Student: What is the target?

Tutor: It is a bacterial DUF4286 domain-containing protein. The site is a mostly helical surface with both hydrophobic and charged side chains, and our design is a two-helix minibinder of 63 residues.

Student: Here is the target sequence: MNLYEIWVDLAPGAKDRELISAIQNWLDHHVQNQTIETYRISRRKFGFGFAPLGEFHITIETSDLAQLDAAFSLTATRTGDVEHLHREVYSRVTNYHAALYRDFPDPQDMR

And here is the starting binder: SEEEKEERVYAFLRDARRMIRRIMAYEKEIAALAGRDPEAAEELRREEREFMDREFRLLIGEL

Co-folded model of the target and the binder:
Amino acid sequence: MNLYEIWVDLAPGAKDRELISAIQNWLDHHVQNQTIETYRISRRKFGFGFAPLGEFHITIETSDLAQLDAAFSLTATRTGDVEHLHREVYSRVTNYHAALYRDFPDPQDMR
Amino acid sequence: SEEEKEERVYAFLRDARRMIRRIMAYEKEIAALAGRDPEAAEELRREEREFMDREFRLLIGEL
């Protein structure tokens, strides 16, 4: 599984519940189009230290890089519904950081 | 501004898509070699790691 990990803060003036609804609407669209497997949204309960992590954390799971590429490609089409869903998210966040993780050890090394 | 934010969002998306596709090309070639030339496959995986490390260093300004 590939894990696309996102950290964001709430933009000034944005409402946390509106952000969560926007993320759900956006990522549910991707699930329906099968461009991602699933997602999880979490909120920082307490920070333990070394680096400022964003208040909201989103994990997006794809089965392979091709699925992740399809998700980025769908978003890049900027078709009306997709652009609206995407804009409803990015307009409400700031301090965006992301990294791509994978399951480890690798499945082929588990042998 | 909202326009500047929009520009940054789509610039990020373009750059992320480019990186993912480069990694996919590496993984496709490695998979094609794995059964017939494991040594070449391992060499290519080392090249892939070096590419990813270099791109990360460029991103954070170390190069």

How do they meet?

Tutor: Through the binder's first helix. Its early turns lie against the target's R78, H86, R87 and Y90, its middle covers the target's F72, and its later turns reach the target's L65 and D69. Every structure and binding effect we discuss is computed rather than measured. Each round mutates the incumbent, the best design so far, and is compared with it.

Student: Round 1 makes E6I, F12Y and A16G in the binder. E6 forms salt bridges with the target's R78 and R87, near the like-charged E83. F12 rests on the target's Y96, and A16 on its F72. I only have budget for variants predicted to improve binding. Does this qualify?

Tutor: It doesn't; predicted binding falls sharply, and no reliable pose emerges. Isoleucine cannot form salt bridges and glycine tends to destabilize helices, but the mutations came together, so we cannot apportion the blame.

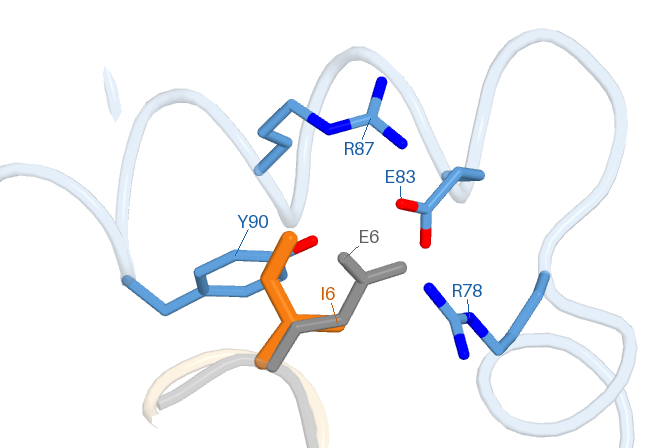
E6I near the target's R78, E83, R87 and Y90, with the old side chain gray, the new one orange and target residues blue. These views use one predicted model apiece and draw its polar contacts as dashes; the discussion ignores those that don't recur across predictions.

Student: Round 2 is E6R alone, reversing the charge that pairs with the target's R78 and R87. Pick the word for its predicted binding: stronger or weaker?

Tutor: Weaker, with an uncertain pose. A positive side chain facing these arginines would probably be repelled.

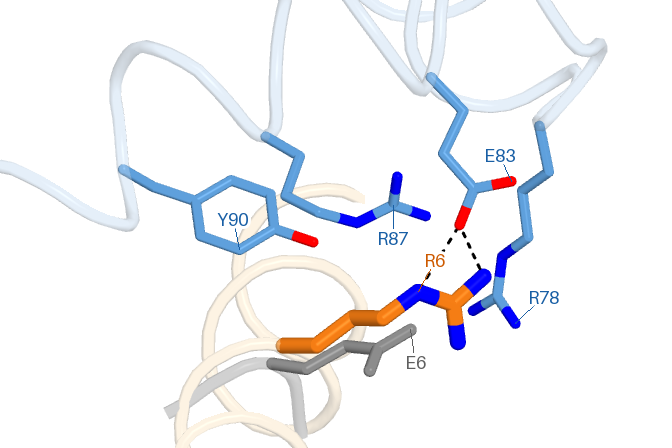
E6R with the target's R78, E83, R87 and Y90.

Student: Round 3 combines V9M, Y10E and M24I. V9 touches the target's Y90. Y10 lies against the target's R78, H86 and Y90 and hydrogen bonds to H86. M24 covers the target's L65, A66 and D69. Is this variant predicted to outperform the incumbent?

Tutor: No, it underperforms by a wide margin, and its placement is unresolved. Losing the tyrosine ring is a plausible cause, though either other mutation could contribute.

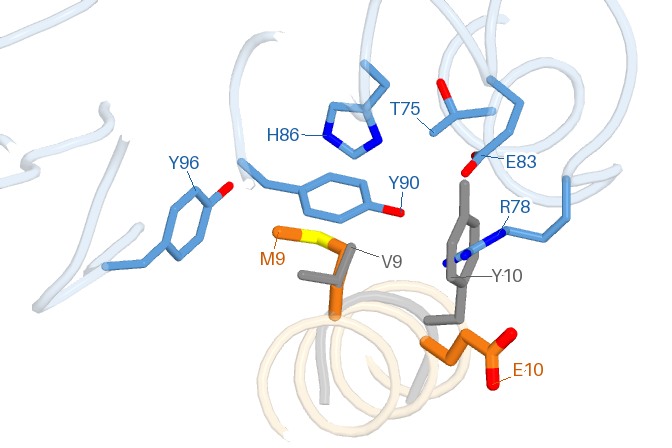
Y10E and V9M with the target's R78, H86, Y90 and Y96.

Student: Round 4 joins E6R, at the salt-bridging position, with S1G and G61E, where neither original residue has a steady target contact. Does it earn a place in my budget?

Tutor: It doesn't; predicted binding goes down. R6 pairs with the target's E83 and touches Y90, but sits close to the positive R78 and R87. Binder Y10 loses its hold on H86 and Y90. Binder F56 gains contact with the target's A98 and A99, and L63 with Y96, but apparently these gains don't cover the losses.

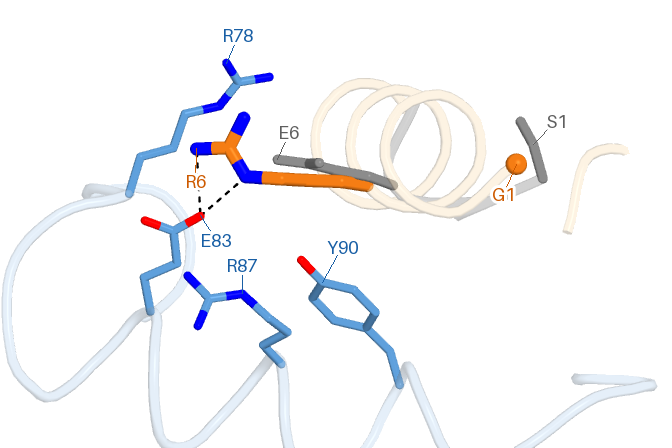
E6R and S1G, with the target's R78, E83, R87 and Y90.

Student: Round 5 is Y10Q, replacing the ring that lies against the target's R78, H86 and Y90. Stronger or weaker in the prediction?

Tutor: Much weaker, and no pose can be trusted. Glutamine can hydrogen bond, so I infer that polar contact alone is not enough here and that the ring's broad surface matters.

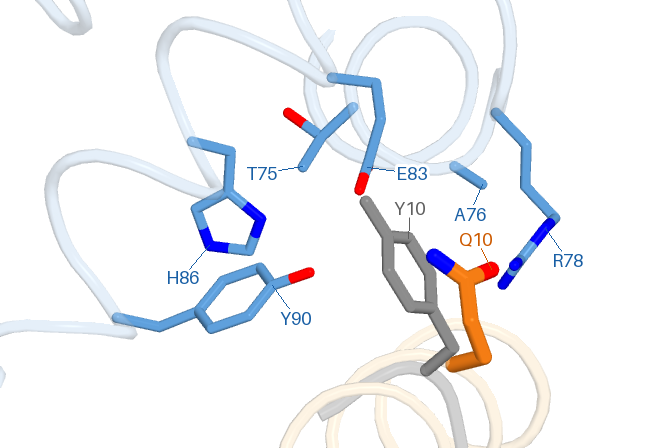
Y10Q with the target's R78, E83, H86 and Y90.

Student: Round 6, E6D, shortens the acid that bridges to the target's R78 and R87. Is it expected to beat the incumbent?

Tutor: No, it underperforms. D6 keeps the salt bridge to R87 and both touches and hydrogen bonds to the target's Y90, but the R78 bridge is gone. Binder Y10 also stops packing against H86. Aspartate is one carbon shorter, probably too short to serve both arginines.

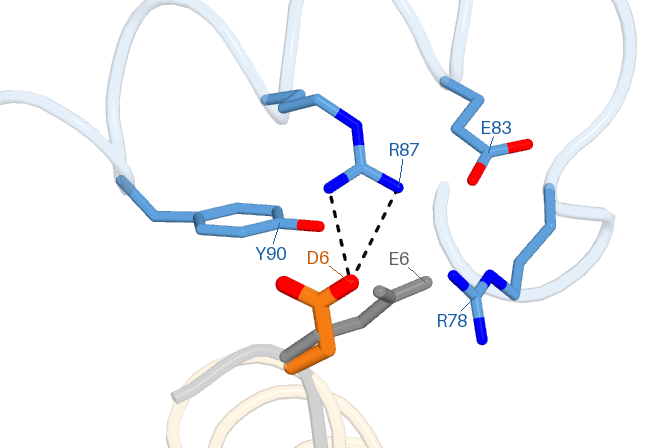
E6D with the target's R78, E83, R87 and Y90.

Student: Round 7 brings E2P, Y10R and I23Y. E2 only grazes the target's S91, Y10 sits against its R78, H86 and Y90, and I23 touches its L65. Does it qualify as a predicted improvement?

Tutor: It doesn't; computed binding drops steeply, leaving no dependable pose. R10 would bring positive charge beside the target's R78, which may hurt, but its effect can't be separated from the others.

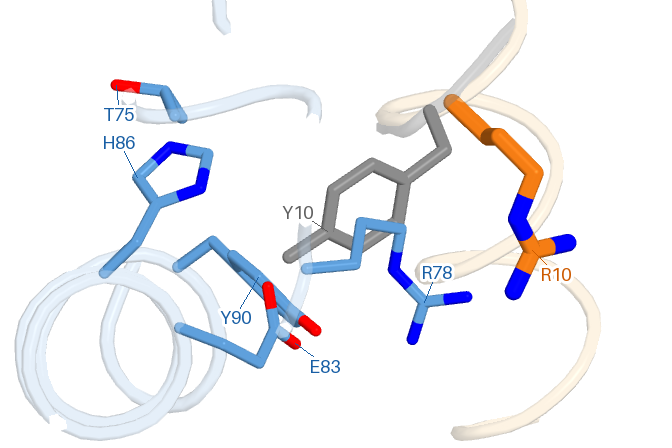
Y10R with the target's R78, E83, H86 and Y90.

Student: Round 8 is Y10H, a smaller ring for the one that packs and hydrogen bonds with the target's H86. Which word fits the prediction, stronger or weaker?

Tutor: Weaker. H10 still touches the target's R78 and hydrogen bonds to E83, but no longer reaches H86 or Y90. Binder E7 gains a salt bridge with R78, while L13 loses the target's A76 and I20 loses L65. Histidine seems unable to fill the space as tyrosine does.

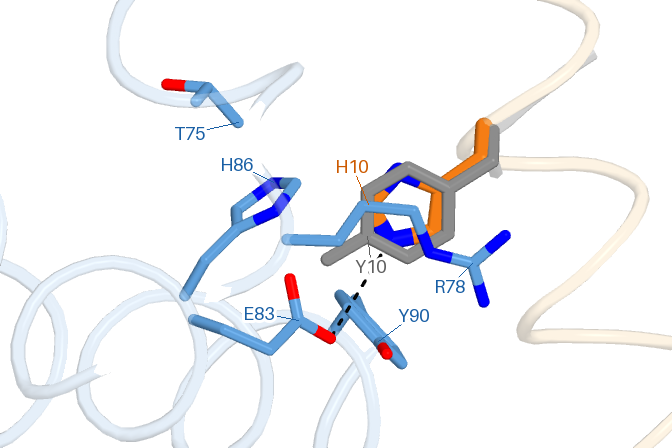
Y10H with the target's R78, E83, H86 and Y90.

Student: Round 9 has Y10E, A16F and R17N. Y10 holds the target's R78, H86 and Y90, and A16 touches its F72. R17 lies along the target's F72, S73 and A76, hydrogen bonding to S73. Is the variant predicted to outperform?

Tutor: No, it falls far behind, without a credible pose. Losing Y10 could be enough, so this says little about positions 16 and 17 individually.

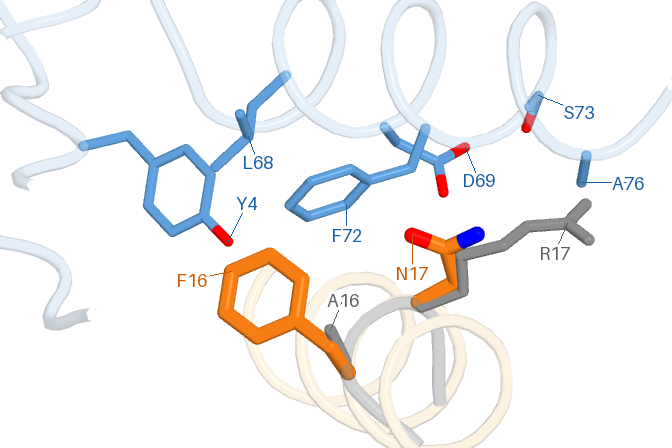
R17N and A16F, laid onto the earlier design's pose, with the target's Y4, D69, F72, S73 and A76.

Student: Round 10 is Y10D, putting an acid where the ring meets the target's R78, H86 and Y90. Is it worth my budget?

Tutor: It isn't; predicted binding goes down, and the pose is in doubt. An acid might seem suited to R78, but aspartate offers little packing surface and the target's negative E83 is also nearby.

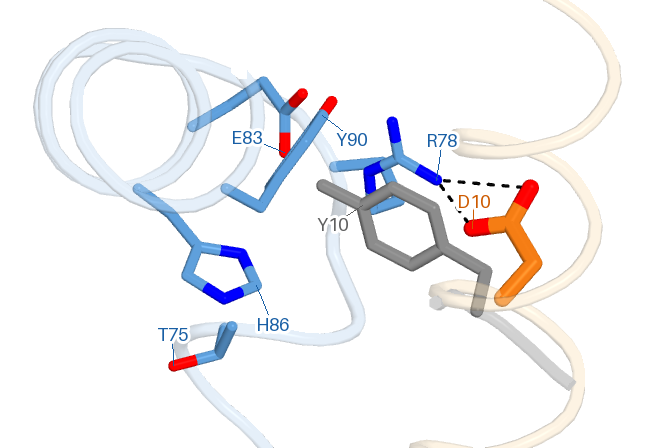
Y10D with the target's R78, E83, H86 and Y90.

Student: Round 11 combines E6R, Y10E and R17F. That changes the binder's partner for the target's R78 and R87, its ring against H86 and Y90, and its hydrogen bond donor to S73. Is predicted binding stronger or weaker?

Tutor: Far weaker, with no convincing placement. E6R was unfavorable alone and Y10E removes the ring, so R17F's own effect remains unknown.

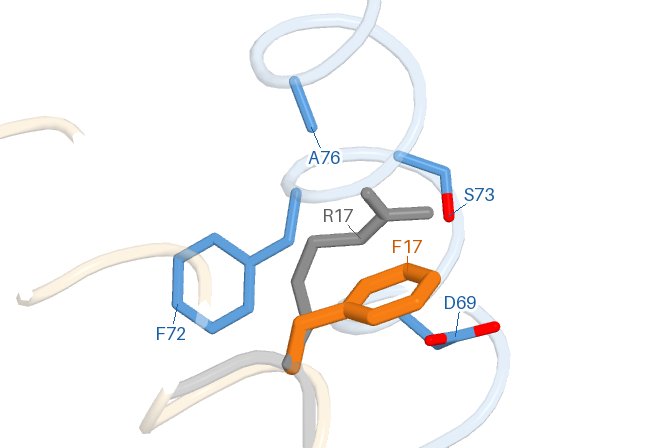
R17F with the target's D69, F72, S73 and A76.

Student: Round 12, E6N, puts a neutral amide in place of the acid paired with the target's R78 and R87. Does it outperform the incumbent in the prediction?

Tutor: No, it underperforms, and its pose is unsettled. Asparagine lacks both glutamate's charge and its reach, which probably leaves the arginines without a good partner.

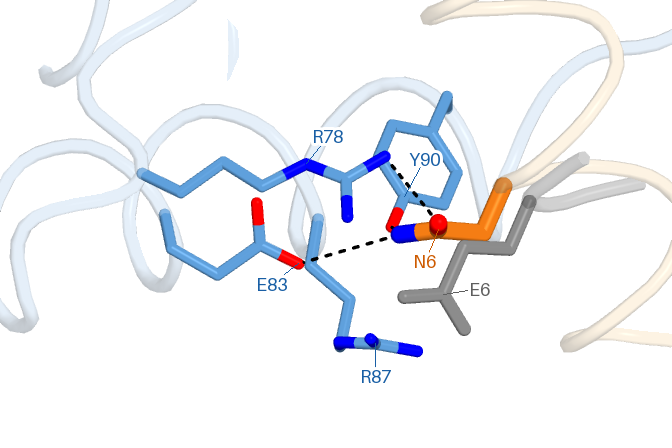
E6N with the target's R78, E83, R87 and Y90.

Student: Round 13 makes L13I, R45K and L59I. L13 nestles against the target's F72, T75 and A76. On the binder's second helix, R45 brushes the target's Q108 and L59 has no steady contact. Does this qualify for my budget?

Tutor: It qualifies; predicted binding goes up, and all three mutations carry into the new incumbent. I13 keeps leucine's partners, and binder F12 now also touches the target's F72. Neither K45 nor I59 has a steady target contact. The packing around F72 may have improved, but no variant isolates which mutation is responsible.

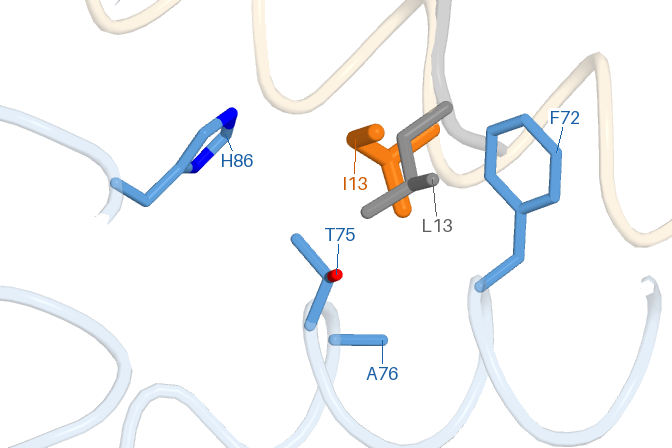
L13I with the target's F72, T75, A76 and H86.

Student: Round 14 is Y10W, a larger ring against the target's R78, H86 and Y90. Stronger or weaker, as modelled?

Tutor: Weaker. W10 retains only the contact with R78, although binder M24 gains one with the target's D69. Being aromatic is apparently not sufficient. Tyrosine's shape and its hydroxyl, which can hydrogen bond to H86, seem to suit this spot together.

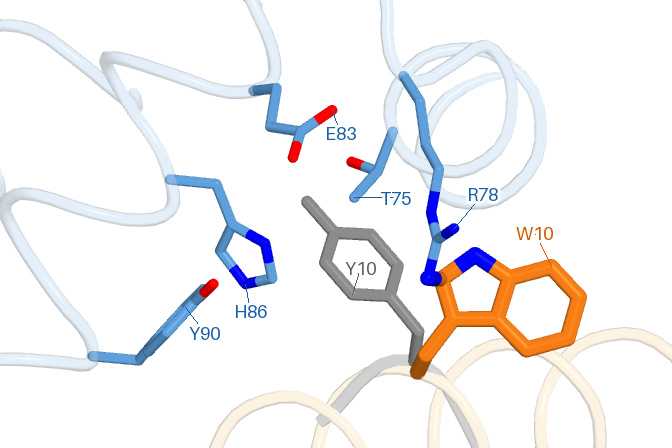
Y10W with the target's R78, E83, H86 and Y90.

Student: Round 15 is D53E on the second helix, where D53 makes no lasting target contact. Is it predicted to outperform?

Tutor: No, they perform alike, so the incumbent stays. E53 makes no lasting contact either, and keeping the same charge away from the interface would be expected to change little.

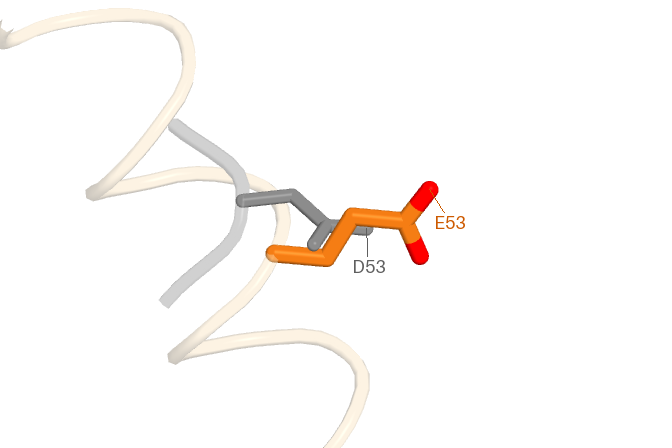
D53E, with no target residue close enough to be drawn.

Student: Round 16 is I60M, also on the second helix and also without a steady target contact. Should I spend on it?

Tutor: No; predicted binding is essentially flat, and I60 stays. M60 just skims the target's H97, presumably too lightly to matter.

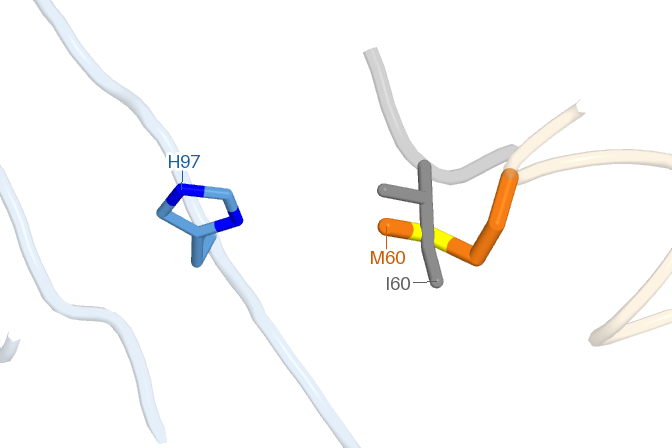
I60M with the target's H97.

Student: Round 17 is A32E, late in the first helix, where A32 has no regular target partner. Stronger or weaker in the prediction?

Tutor: Neither; about equal, and it isn't kept. E32 finds no partner either, so the added charge likely has little to act on.

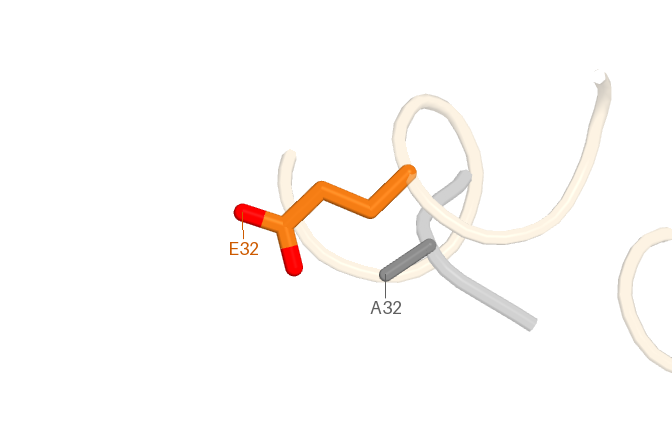
A32E, with no target residue near enough to be shown.

Student: Round 18 combines E6Q, A16F and L63V. E6 bridges to the target's R78 and R87, A16 touches its F72, and in this incumbent the terminal L63 rests on its Y96. Is the variant expected to outperform?

Tutor: No, it underperforms. Q6 hydrogen bonds to the target's E83 and Y90 and packs against Y90, but the salt bridges are gone. F16 touches the target's Y4 and F72, while V63 loses Y96. Binder Y10 gains a hydrogen bond to E83, but F12, I13 and I20 lose the target's F72, A76 and L65 respectively. Lost charge pairing or crowding by F16 could each contribute.

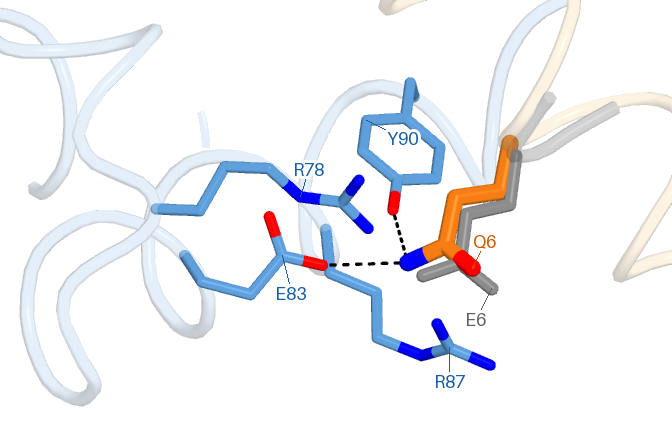
E6Q with the target's R78, E83, R87 and Y90.

Student: Round 19 is F56W, on the second helix, where the incumbent's F56 has no steady target contact. Does it qualify as a predicted improvement?

Tutor: It qualifies; predicted binding rises greatly, and it becomes the incumbent. W56 packs against the target's Y4 and A98, both in strands, and hydrogen bonds to the backbone of A98. Binder I60 also gains contact with the target's Y96. Tryptophan has a larger ring system than phenylalanine and an NH to donate, which likely lets the second helix anchor itself.

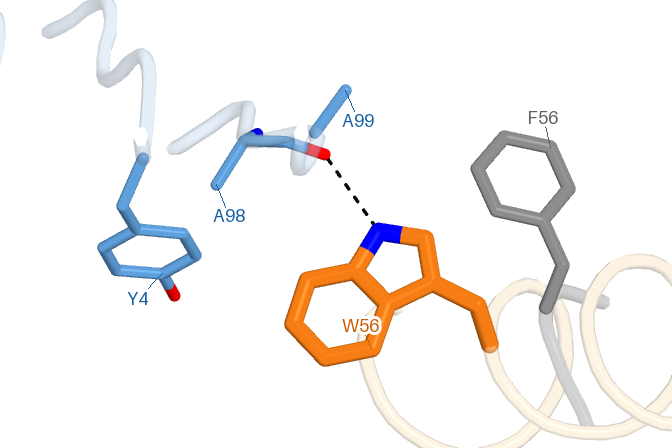
F56W with the target's Y4, A98 and A99.

Student: Which design is best overall?

Tutor: The one carrying L13I, R45K, F56W and L59I. It is predicted to bind far better than the start, with a confidently modelled interface. Its sequence is: SEEEKEERVYAFIRDARRMIRRIMAYEKEIAALAGRDPEAAEELKREEREFMDREWRLIIGEL

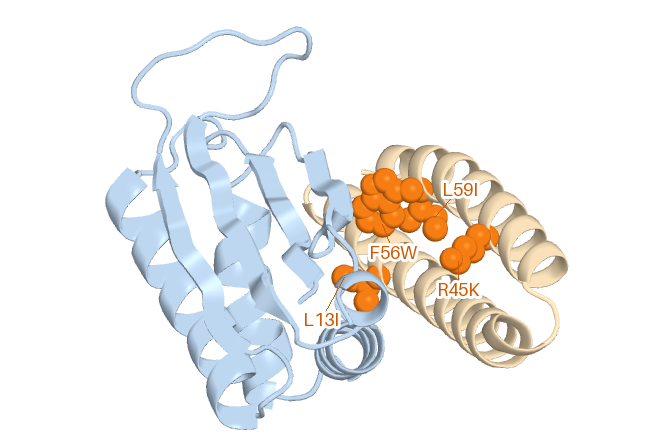
The final complex, with the target pale blue, the binder pale orange and the side chains that differ from the start as orange spheres.

Student: So what does this target want from a binder?

Tutor: The predictions favor glutamate at binder position 6, with the charge and length to pair with the target's R78 and R87. They favor tyrosine at 10, packed against R78, H86 and Y90 and hydrogen bonded to H86. On the second helix they favor tryptophan at 56, against the target's Y4 and A98, with I60 and the terminal L63 covering Y96 nearby.

The rest of the modelled interface is less directly tested. Binder F12, I13, A16 and I20 form a hydrophobic face around the target's F72, and I20, I23 and M24 cover its L65. Binder R17 and R21 pair with the target's D69, while V9 rests on its Y90 and K5 hydrogen bonds to the backbone of Y90 and V93.

The predictions argue against reversing, neutralizing or shortening the acid at 6, and against replacing tyrosine at 10, even with another ring. The swaps at 32, 53 and 60 offer no clear predicted gain. They favor keeping the first helix's salt bridges and packing intact while giving the second helix a large aromatic side chain that can also hydrogen bond to the target's backbone.